Shaping a nanobody to a mixed polar and nonpolar site on a bacterial toxin

A surface that mixes hydrocarbon with charge poses two problems at once. Its nonpolar side chains need close-fitting cover, while its charged groups need partners to replace the water that a binder displaces. The site considered here, on the motility quorum-sensing regulator/GCU-specific mRNA interferase toxin of a Rhizobium species, is such a surface, with leucine, valine and aromatic rings lying among acidic residues. The binder is a nanobody (VHH). All structures and binding outcomes described here come from computation, not from experiment.

Target sequence: MEKQRPTYDLEAIKLALGSVGTLAMTTSALRDALALGFDRGGIVETIAGMDRRMFYKSMTTFADHRVWQDVYHVPARGMVLYVKFQADVVTEFTVMAFKEK

Starting nanobody: QVQLQESGGGLVQPGGSLRLSCAASGSISSVNLMGWYRQAPGKQREPVAISTSRGRTYYAEPVKGRFTISRDNAQNKVYLQMNSLKPEDTAVYYCWLLDPASGRQSWGQGTQVTVSS

This is the structural model for those sequences.
């Protein structure tokens, strides 16, 4: 399913993911970010610079996903990033993707 | 389908303390996020503190070390202990709940906190 309104307040995302110590990412999202040259500090800085106009869509997937995910297209370092977030049923705000669009 | 009721706001001197309470009622998922936002005059509403149902907490930088969020999951309540209050903390404080499975947010009506001598 998809919708054109954010599920999560961007300021809540920025608060939750606002330091290296609170940054939560999937292994694949972190690997992709590192391959693009972003360390954890660079990821946090990129998230801190996001605004609502960068929102692309909110979505769920068919298999095993029961939580909405918010997708942003984020200009950074001469590229446009696909950055995806969720707060799942068990844990915390998590960066689910951080890759070139 | 979720109702949130705040209490505990008021007028306090700088350096003082207040404890805000929020009771949630209605159809509340066992897994949720609860927290507190605030809105000062002429400013946008901003998150202050968030707690997950598993006890992870997040704080805005200006309140770290002074404010403590806690929750009672059995009674669906969330609390904000505010210590060392400053005039800059003056705002309407709103209780907030997010159900990540439905994507629905719920807001309380707000409680005024005024820090002034």
């Amino acid at each position: 399913m998809e919708k054109q309104r954010p599920t999560y307040d961007l300021e809540a995302i920025k608060l939750a993911l606002g330091s290296v110590g609170t940054l939560a990412m999937t292994t694949s999202a972190l690997r992709d970010a590192l391959a693009l040259g972003f360390d954890r500090g660079g990821i946090v800085e990129t998230i801190a610079g996001m605004d609502r106009r960068m929102f692309y869509k909110s979505m769920t997937t068919f298999a095993d996903h029961r939580v909405w995910q918010d997708v942003y297209h984020v200009p950074a370092r001469g590229m446009v990033l696909y950055v995806k977030f969720q707060a799942d049923v068990v844990t915390e705000f998590t960066v689910m993707a951080f890759k070139e669009k | 389908q979720v109702q949130l009721q705040e209490s505990g706001g008021g007028l306090v001197q700088p350096g003082g303390s207040l404890r805000l309470s929020c009771a949630a009622s209605g159809s509340i998922s066992s897994v949720n996020l609860m927290g507190w936002y605030r809105q000062a005059p002429g400013k946008q509403r901003e998150p202050v503190a968030i707690s997950t149902s598993r006890g992870r907490t997040y704080y805005a930088e200006p309140v770290k070390g002074r404010f403590t969020i806690s929750r009672d999951n059995a009674q669906n309540k969330v609390y904000l202990q505010m210590n060392s209050l400053k005039p800059e903390d003056t705002a309407v404080y709103y209780c907030w709940l997010l159900d990540p499975a439905s994507g629905r947010q719920s807001w309380g009506q707000g409680t005024q906190v005024t820090v002034s001598s």

Residues are numbered sequentially along each chain, without an antibody numbering scheme. At the outset, the nanobody's CDR1 lies against target Ala87, Val89 and Phe93, and its CDR3 against target Tyr8. CDR2 reaches from the target helix bearing Ala12, Leu15 and Ala16 to the loop bearing Val90 and Glu92. In the framework, Tyr37 hydrogen-bonds to target Asp9, and Pro47 rests on target Glu11 and Leu15. Each variant alters the nanobody and is compared with the parent sequence, meaning the best design so far.

1. The first variant combines V31P in CDR1 with P100L in CDR3. Val31 packs against target Val89, while Pro100 only grazes target Tyr8, Arg66 to Trp68, Ala87 and Asp88. The variant ranks worse and is set aside. It has no reliably modelled binding position, so its contacts cannot be read. Adding or removing a proline alters backbone freedom, and either loop could be disturbed.

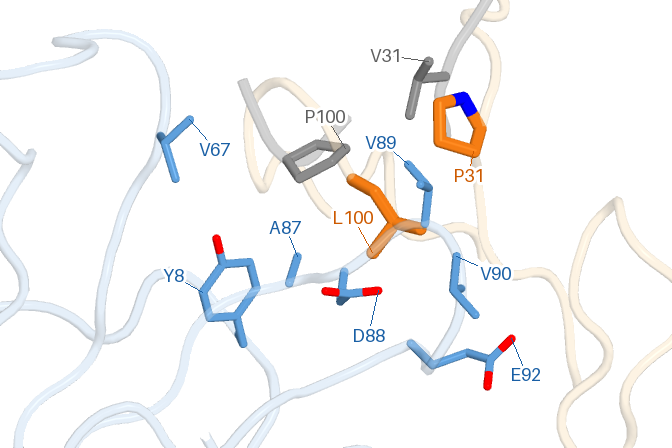
V31P and P100L near target Tyr8, Ala87 and Val89, with old side chains in gray, new ones in orange and target residues in blue. Each close-up shows one of several predicted models, with close polar atoms joined by dashes; the text goes by what most predictions agree on, which may be fewer bonds.

2. L98I and Q105R both fall in CDR3, where Leu98 lies against target Tyr8 and Gln105 brushes target Thr7. Together they are predicted to weaken binding greatly, and neither is kept. Again the complex is too uncertain to interpret. Isoleucine branches closer to the backbone than leucine and may fit the ring poorly, but the added charge could also be responsible.

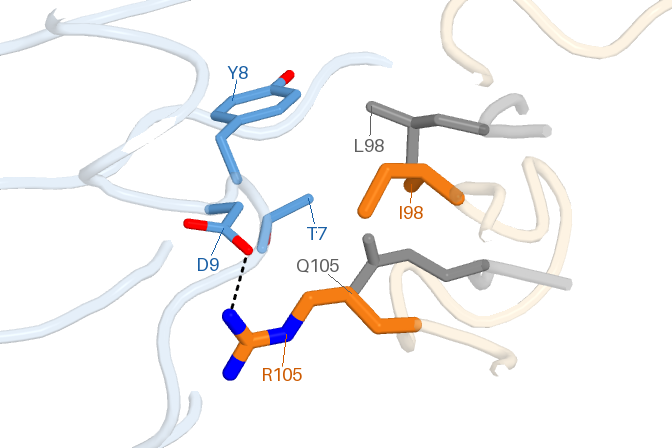
L98I and Q105R beside target Thr7, Tyr8 and Asp9.

3. P100L is now paired with G103P. Pro100 has only its glancing contacts, and Gly103 scarcely reaches target Thr7 and Trp68. This variant ranks better and becomes the parent sequence. Leu100 packs against target Tyr8, Ala87 and Asp88, Pro103 settles on target Thr7 and Trp68, and the nanobody's Arg54 gains contact with target Val89. More nonpolar contact and a restrained backbone at position 103 plausibly help, though the two contributions cannot be separated.

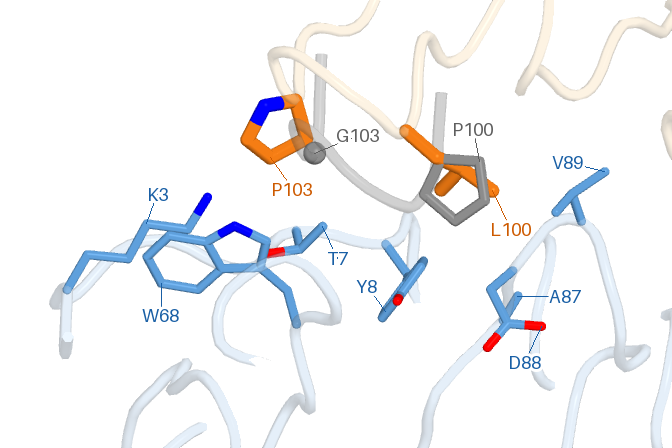
P100L and G103P with target Thr7, Tyr8, Trp68, Ala87 and Asp88.

4. V31E places an acid where valine meets target Val89, and I50M lengthens a CDR2 side chain that covers target Ala12 and Leu15. The ranking is essentially unchanged, so the parent sequence stays. Glu31 still packs against Val89, and Met50 extends to target Ala16. Either both changes matter little or their effects cancel.

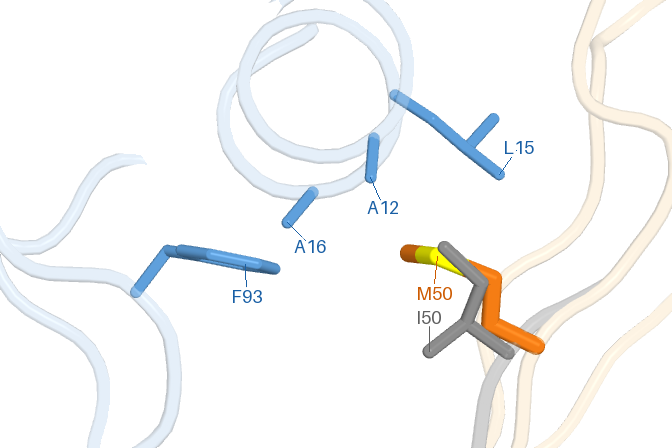
I50M against target Ala12, Leu15, Ala16 and Phe93.

5. V31E is next combined with T52S in CDR2. Val31 touches target Val89, whereas Thr52 has no consistent partner. The pair is predicted to strengthen binding, and both changes are carried forward. Glu31 stays on Val89, and Ser52 packs against target Glu92 and hydrogen-bonds to it. Elsewhere in the nanobody, Leu33 reaches Glu92, Gln44 hydrogen-bonds to target Arg52, Arg54 trades packing on Val89 for a hydrogen bond to its backbone, and Leu100 leaves target Asp88. Losing a methyl group may let the hydroxyl at position 52 approach the carboxylate, although T52S is not tested alone.

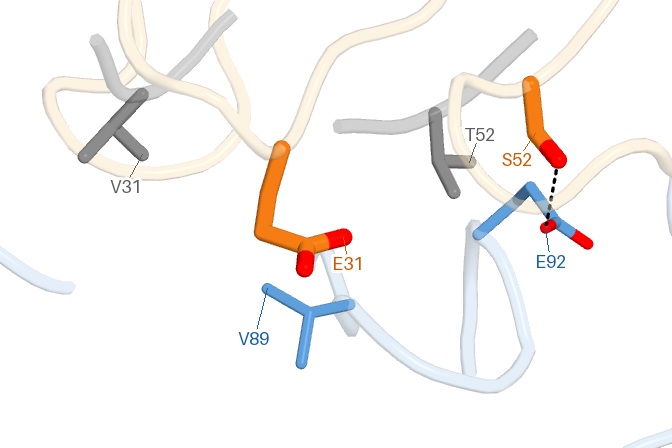
T52S and V31E with target Val89 and Glu92.

6. E31N replaces the glutamate lying on target Val89 with a shorter, neutral amide. The variant ranks worse, and Glu31 is retained. Asn31 still meets Val89, but Gln44 loses its bond to target Arg52, Leu100 loses target Val89, and Pro103 loses target Tyr8. Such scattered losses suggest a small shift of the whole nanobody, which the local contact does not explain.

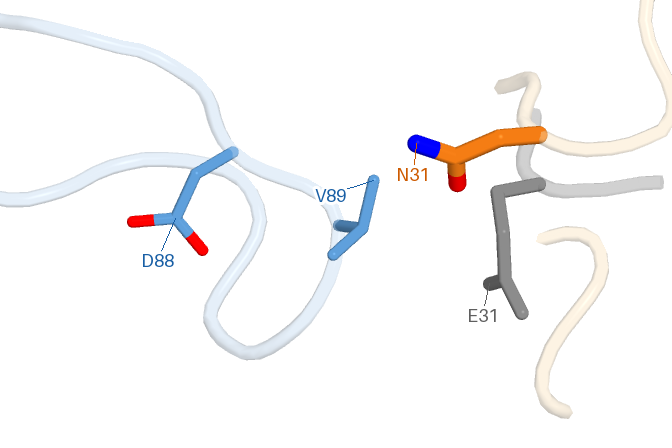
E31N beside target Asp88 and Val89.

7. E31F puts an aromatic ring in place of the same glutamate at target Val89. Predicted binding is about the same, and the change is not adopted. Phe31 spreads over target Ala87, Asp88 and Val89, Arg54 regains packing on Val89, and Leu100 moves from Val89 to target Tyr8 and Ala87. Gln44 and Pro103 suffer the same losses as with asparagine, which may offset the wider coverage.

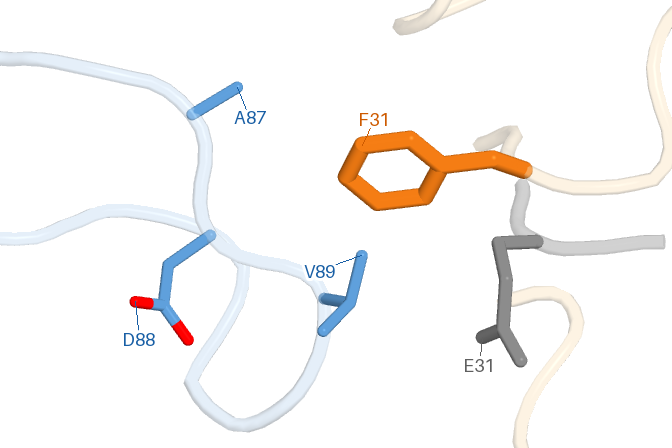
E31F over target Ala87, Asp88 and Val89.

8. A101L enlarges a CDR3 residue that has no regular contact with the target. The result ranks better and takes over as the parent sequence. Leu101 itself only skims target Val89, but Arg54 now packs against that valine and Arg56 against target Glu92. The benefit may therefore be indirect, arising from how the loops sit together.

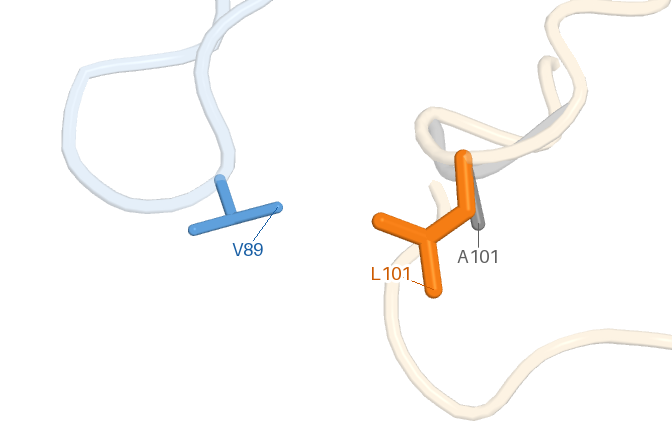
A101L near target Val89.

9. S52T and Y58F alter two CDR2 residues at target Glu92. Ser52 packs against it, while Tyr58 hydrogen-bonds to it and also covers target Leu15, Ala16 and Thr22. A large weakening of binding is predicted, and the variant is discarded. No dependable arrangement of the complex emerges. Phenylalanine lacks the hydroxyl needed for the hydrogen bond, making it a reasonable suspect, but the restored threonine may contribute.

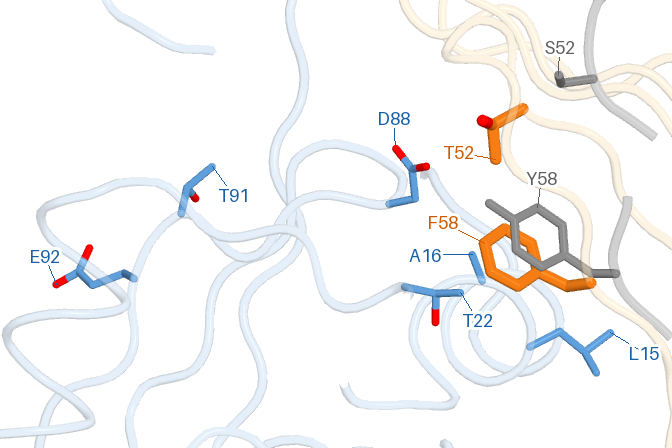
Y58F and S52T with target Leu15, Ala16, Thr22 and Glu92.

10. R56I exchanges the CDR2 arginine that packs against target Glu92, and forms a salt bridge with it, for a branched hydrocarbon. The variant ranks far worse, so Arg56 remains. Ile56 hardly reaches Glu92, and Arg54 loses its packing on target Val89. Since this change is made alone, it shows that Arg56 matters in the model, probably by combining reach with a charge complementary to the carboxylate.

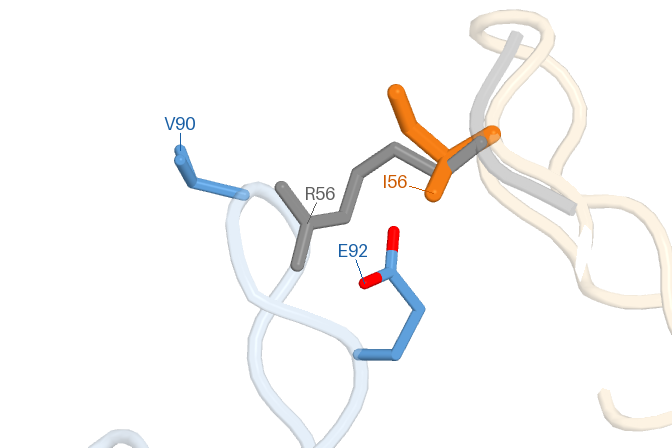
R56I near target Val90 and Glu92.

11. S52P and Y58W revisit the serine on target Glu92 and the tyrosine spanning target Leu15, Ala16, Thr22 and Glu92. They are predicted to weaken binding sharply and are dropped. The model cannot place this nanobody with confidence. Both hydroxyls are gone, proline constrains the backbone, and tryptophan needs more room, so several causes are possible.

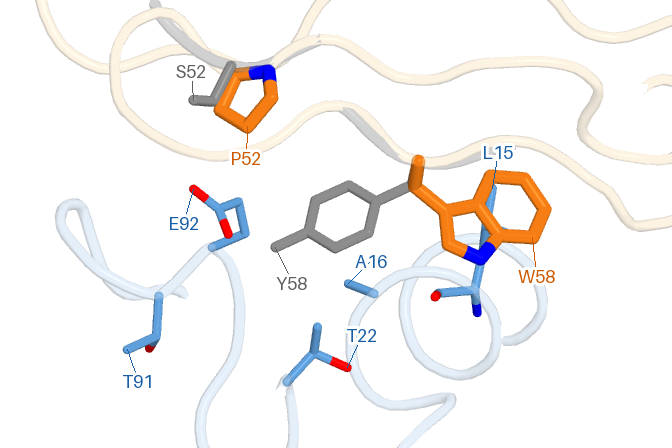
Y58W and S52P, laid onto the parent's pose, with target Leu15, Ala16, Thr22 and Glu92.

12. E31I changes the residue on target Val89, and Y58H shrinks the ring that links the target helix to Glu92. This combination ranks worse and is not kept. Ile31 maintains the Val89 contact. His58 preserves the hydrogen bond to Glu92 and the contacts with target Leu15, Ala16 and Thr22, but no longer packs against Glu92. Ile50 also loses target Ala12, and Arg54 and Leu100 lose packing on Val89. The hydrogen bond alone may not replace tyrosine's fit, though E31I could share responsibility.

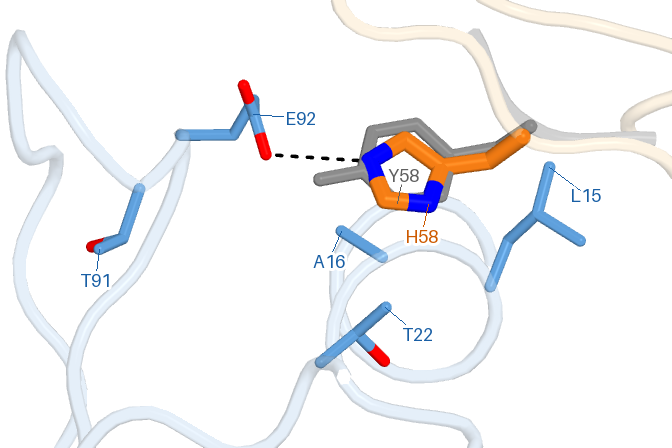
Y58H with target Leu15, Ala16, Thr22 and Glu92.

13. E31A and P103G trim the glutamate on target Val89 and the proline on target Thr7, Tyr8 and Trp68. Weaker binding is predicted, leaving the parent sequence in place. Ala31 still touches Val89, but Gly103 only brushes Thr7 and Tyr8. Leu100 gains target Glu92, while Arg54 loses packing on Val89. The result is consistent with a useful role for the proline ring, without isolating it.

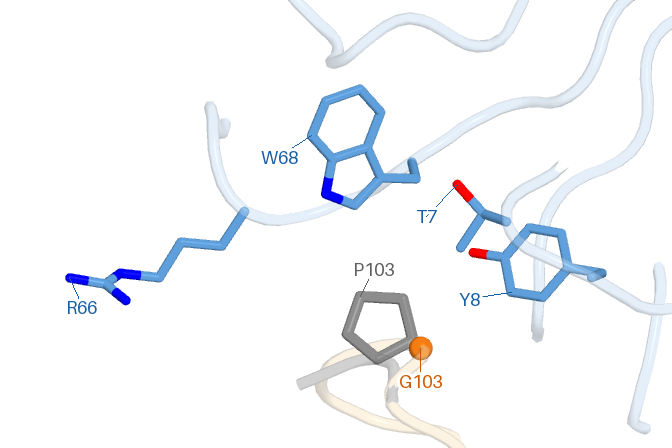
P103G beside target Thr7, Tyr8 and Trp68.

14. I50M is tried with L101I. Ile50 covers target Ala12 and Leu15, and Leu101 lightly touches target Val89. The variant ranks better, and both changes enter the parent sequence. Met50 adds target Ala16, while Ile101 remains peripheral, grazing target Arg66 and Val89. Leu100 gains target Glu92, and Pro103 gives up target Thr7. Flexible methionine seems suited to the helix face, but it makes the same contacts in variant 4 without a net gain, so Ile101 or the intervening changes may matter.

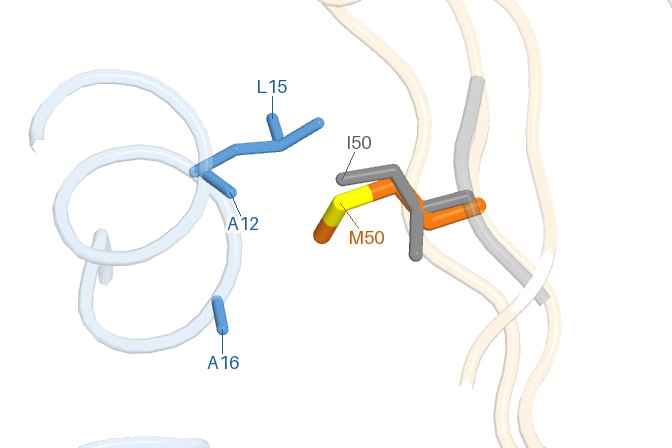
I50M against target Ala12, Leu15 and Ala16.

15. L100R and I101R bring two positive charges into CDR3. Leu100 packs against target Val89 and Glu92, and Ile101 sits loosely by target Arg66 and Val89. The variant ranks far worse and is rejected. Arg100 keeps Val89, forms a salt bridge with Glu92 and hydrogen-bonds to the backbone of target Asp88, while Arg101 finds no steady partner. Arg56 gains a bond to the backbone of target Val90, and Pro103 regains target Thr7. However, Ser52 loses both its hydrogen bond and its packing with Glu92, and Arg56 loses its packing there. The new salt bridge may come at the expense of the existing partners.

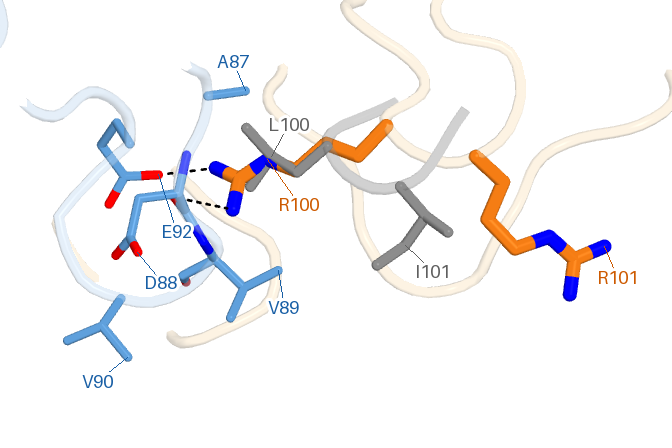
L100R and I101R with target Asp88, Val89 and Glu92.

16. R54Y and R56K replace two CDR2 arginines. Arg54 packs against target Val89 and hydrogen-bonds to its backbone, and Arg56 pairs with target Glu92. Predicted binding falls steeply, so both arginines stay. Tyr54 merely skims Val89, and Lys56 makes only faint contact with target Val90 and Glu92. Lysine retains the charge without reproducing the salt bridge, suggesting that guanidinium geometry matters, although the loss at position 54 is equally a candidate.

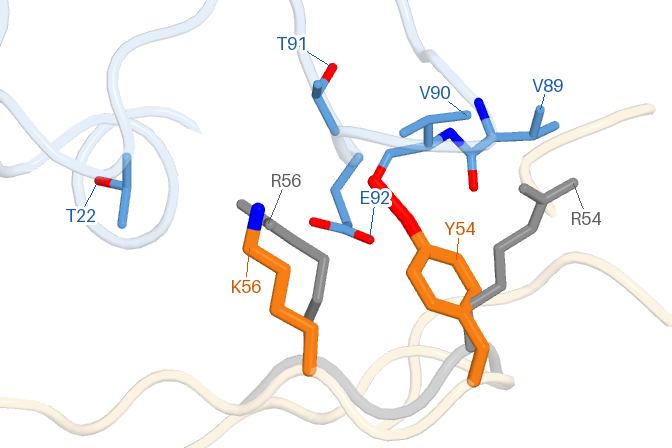
R56K and R54Y near target Val89, Val90 and Glu92.

17. L33I substitutes an isomer for the CDR1 leucine lying against target Glu92 and Phe93. It ranks worse, and leucine is kept. Ile33 touches the same two residues, so the contacts offer no explanation. Branching nearer the backbone may subtly impair the fit.

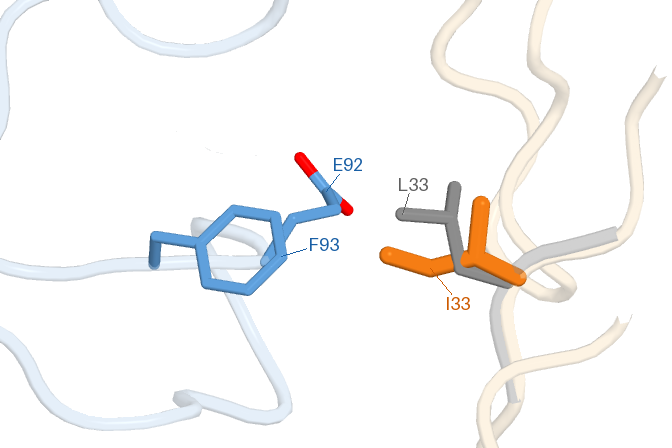
L33I against target Glu92 and Phe93.

18. R54H and I101V shorten the arginine bound to target Val89 and the isoleucine grazing target Arg66 and Val89. The pair is predicted to weaken binding greatly and is not carried forward. His54 hydrogen-bonds to target Glu92 and to the backbones of target Val89 and Val90, but it no longer packs against Val89, and Arg56 loses its packing on Glu92. Val101 only brushes Val89. The extra hydrogen bonds apparently fail to repay the lost packing and charge, though I101V may contribute.

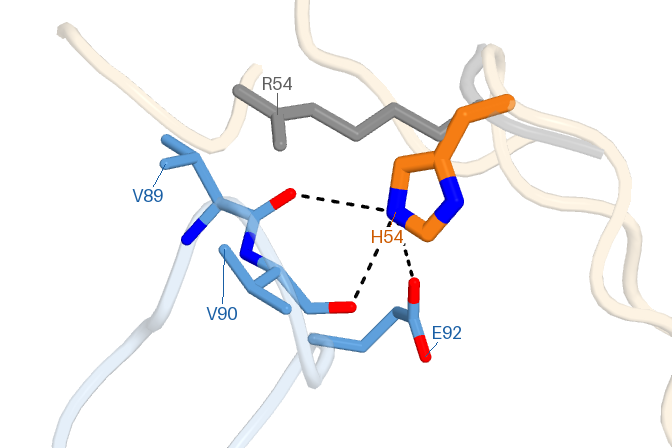
R54H with target Val89, Val90 and Glu92.

The best design is variant 14, which carries V31E, I50M, T52S, P100L, A101I and G103P. It ranks far better than the starting nanobody, and its interface is predicted with confidence.

Final nanobody: QVQLQESGGGLVQPGGSLRLSCAASGSISSENLMGWYRQAPGKQREPVAMSSSRGRTYYAEPVKGRFTISRDNAQNKVYLQMNSLKPEDTAVYYCWLLDLISPRQSWGQGTQVTVSS

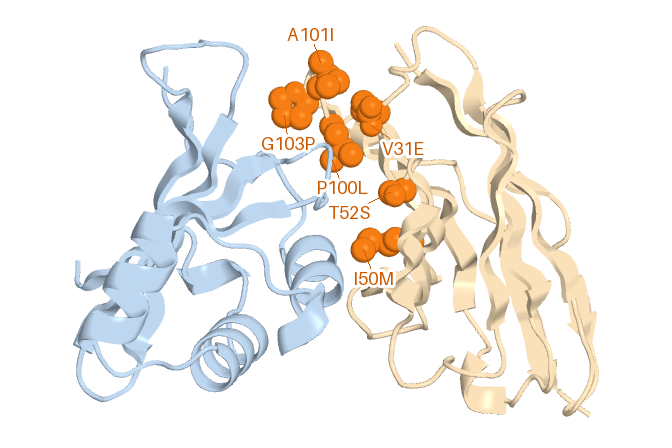
The final complex, with the target in pale blue, the nanobody in pale orange and the side chains that differ from the start as orange spheres.

The predictions favor a binder organized around target Glu92 and the adjoining Val89 loop. Nanobody Arg56 supplies the salt bridge, Ser52 and Tyr58 supply hydroxyl groups, and Arg54 both packs against Val89 and bonds to its backbone. The evidence is most direct for Arg56, since the others are changed only in pairs.

Around this polar center, the models favor well-fitted nonpolar side chains: Met50 and the Tyr58 ring on the target's Ala12, Leu15 and Ala16 helix face, Leu33 and Leu98 on target Phe93, Leu100 on target Val89, and Pro103 on target Tyr8 and Trp68. Nanobody Tyr37, Gln44, Pro47 and Trp96 complete the interface but are untested. Position 31 accepts glutamate or phenylalanine more readily than asparagine, and position 101 appears to prefer a large aliphatic residue to alanine despite little direct contact.

The predictions argue against replacing the CDR2 arginines or Tyr58, crowding Glu92 with further arginines from CDR3, and treating isoleucine as interchangeable with leucine at position 33. They give no reward for added hydrogen bonds or salt bridges in variants that also disturb the packing already around Glu92.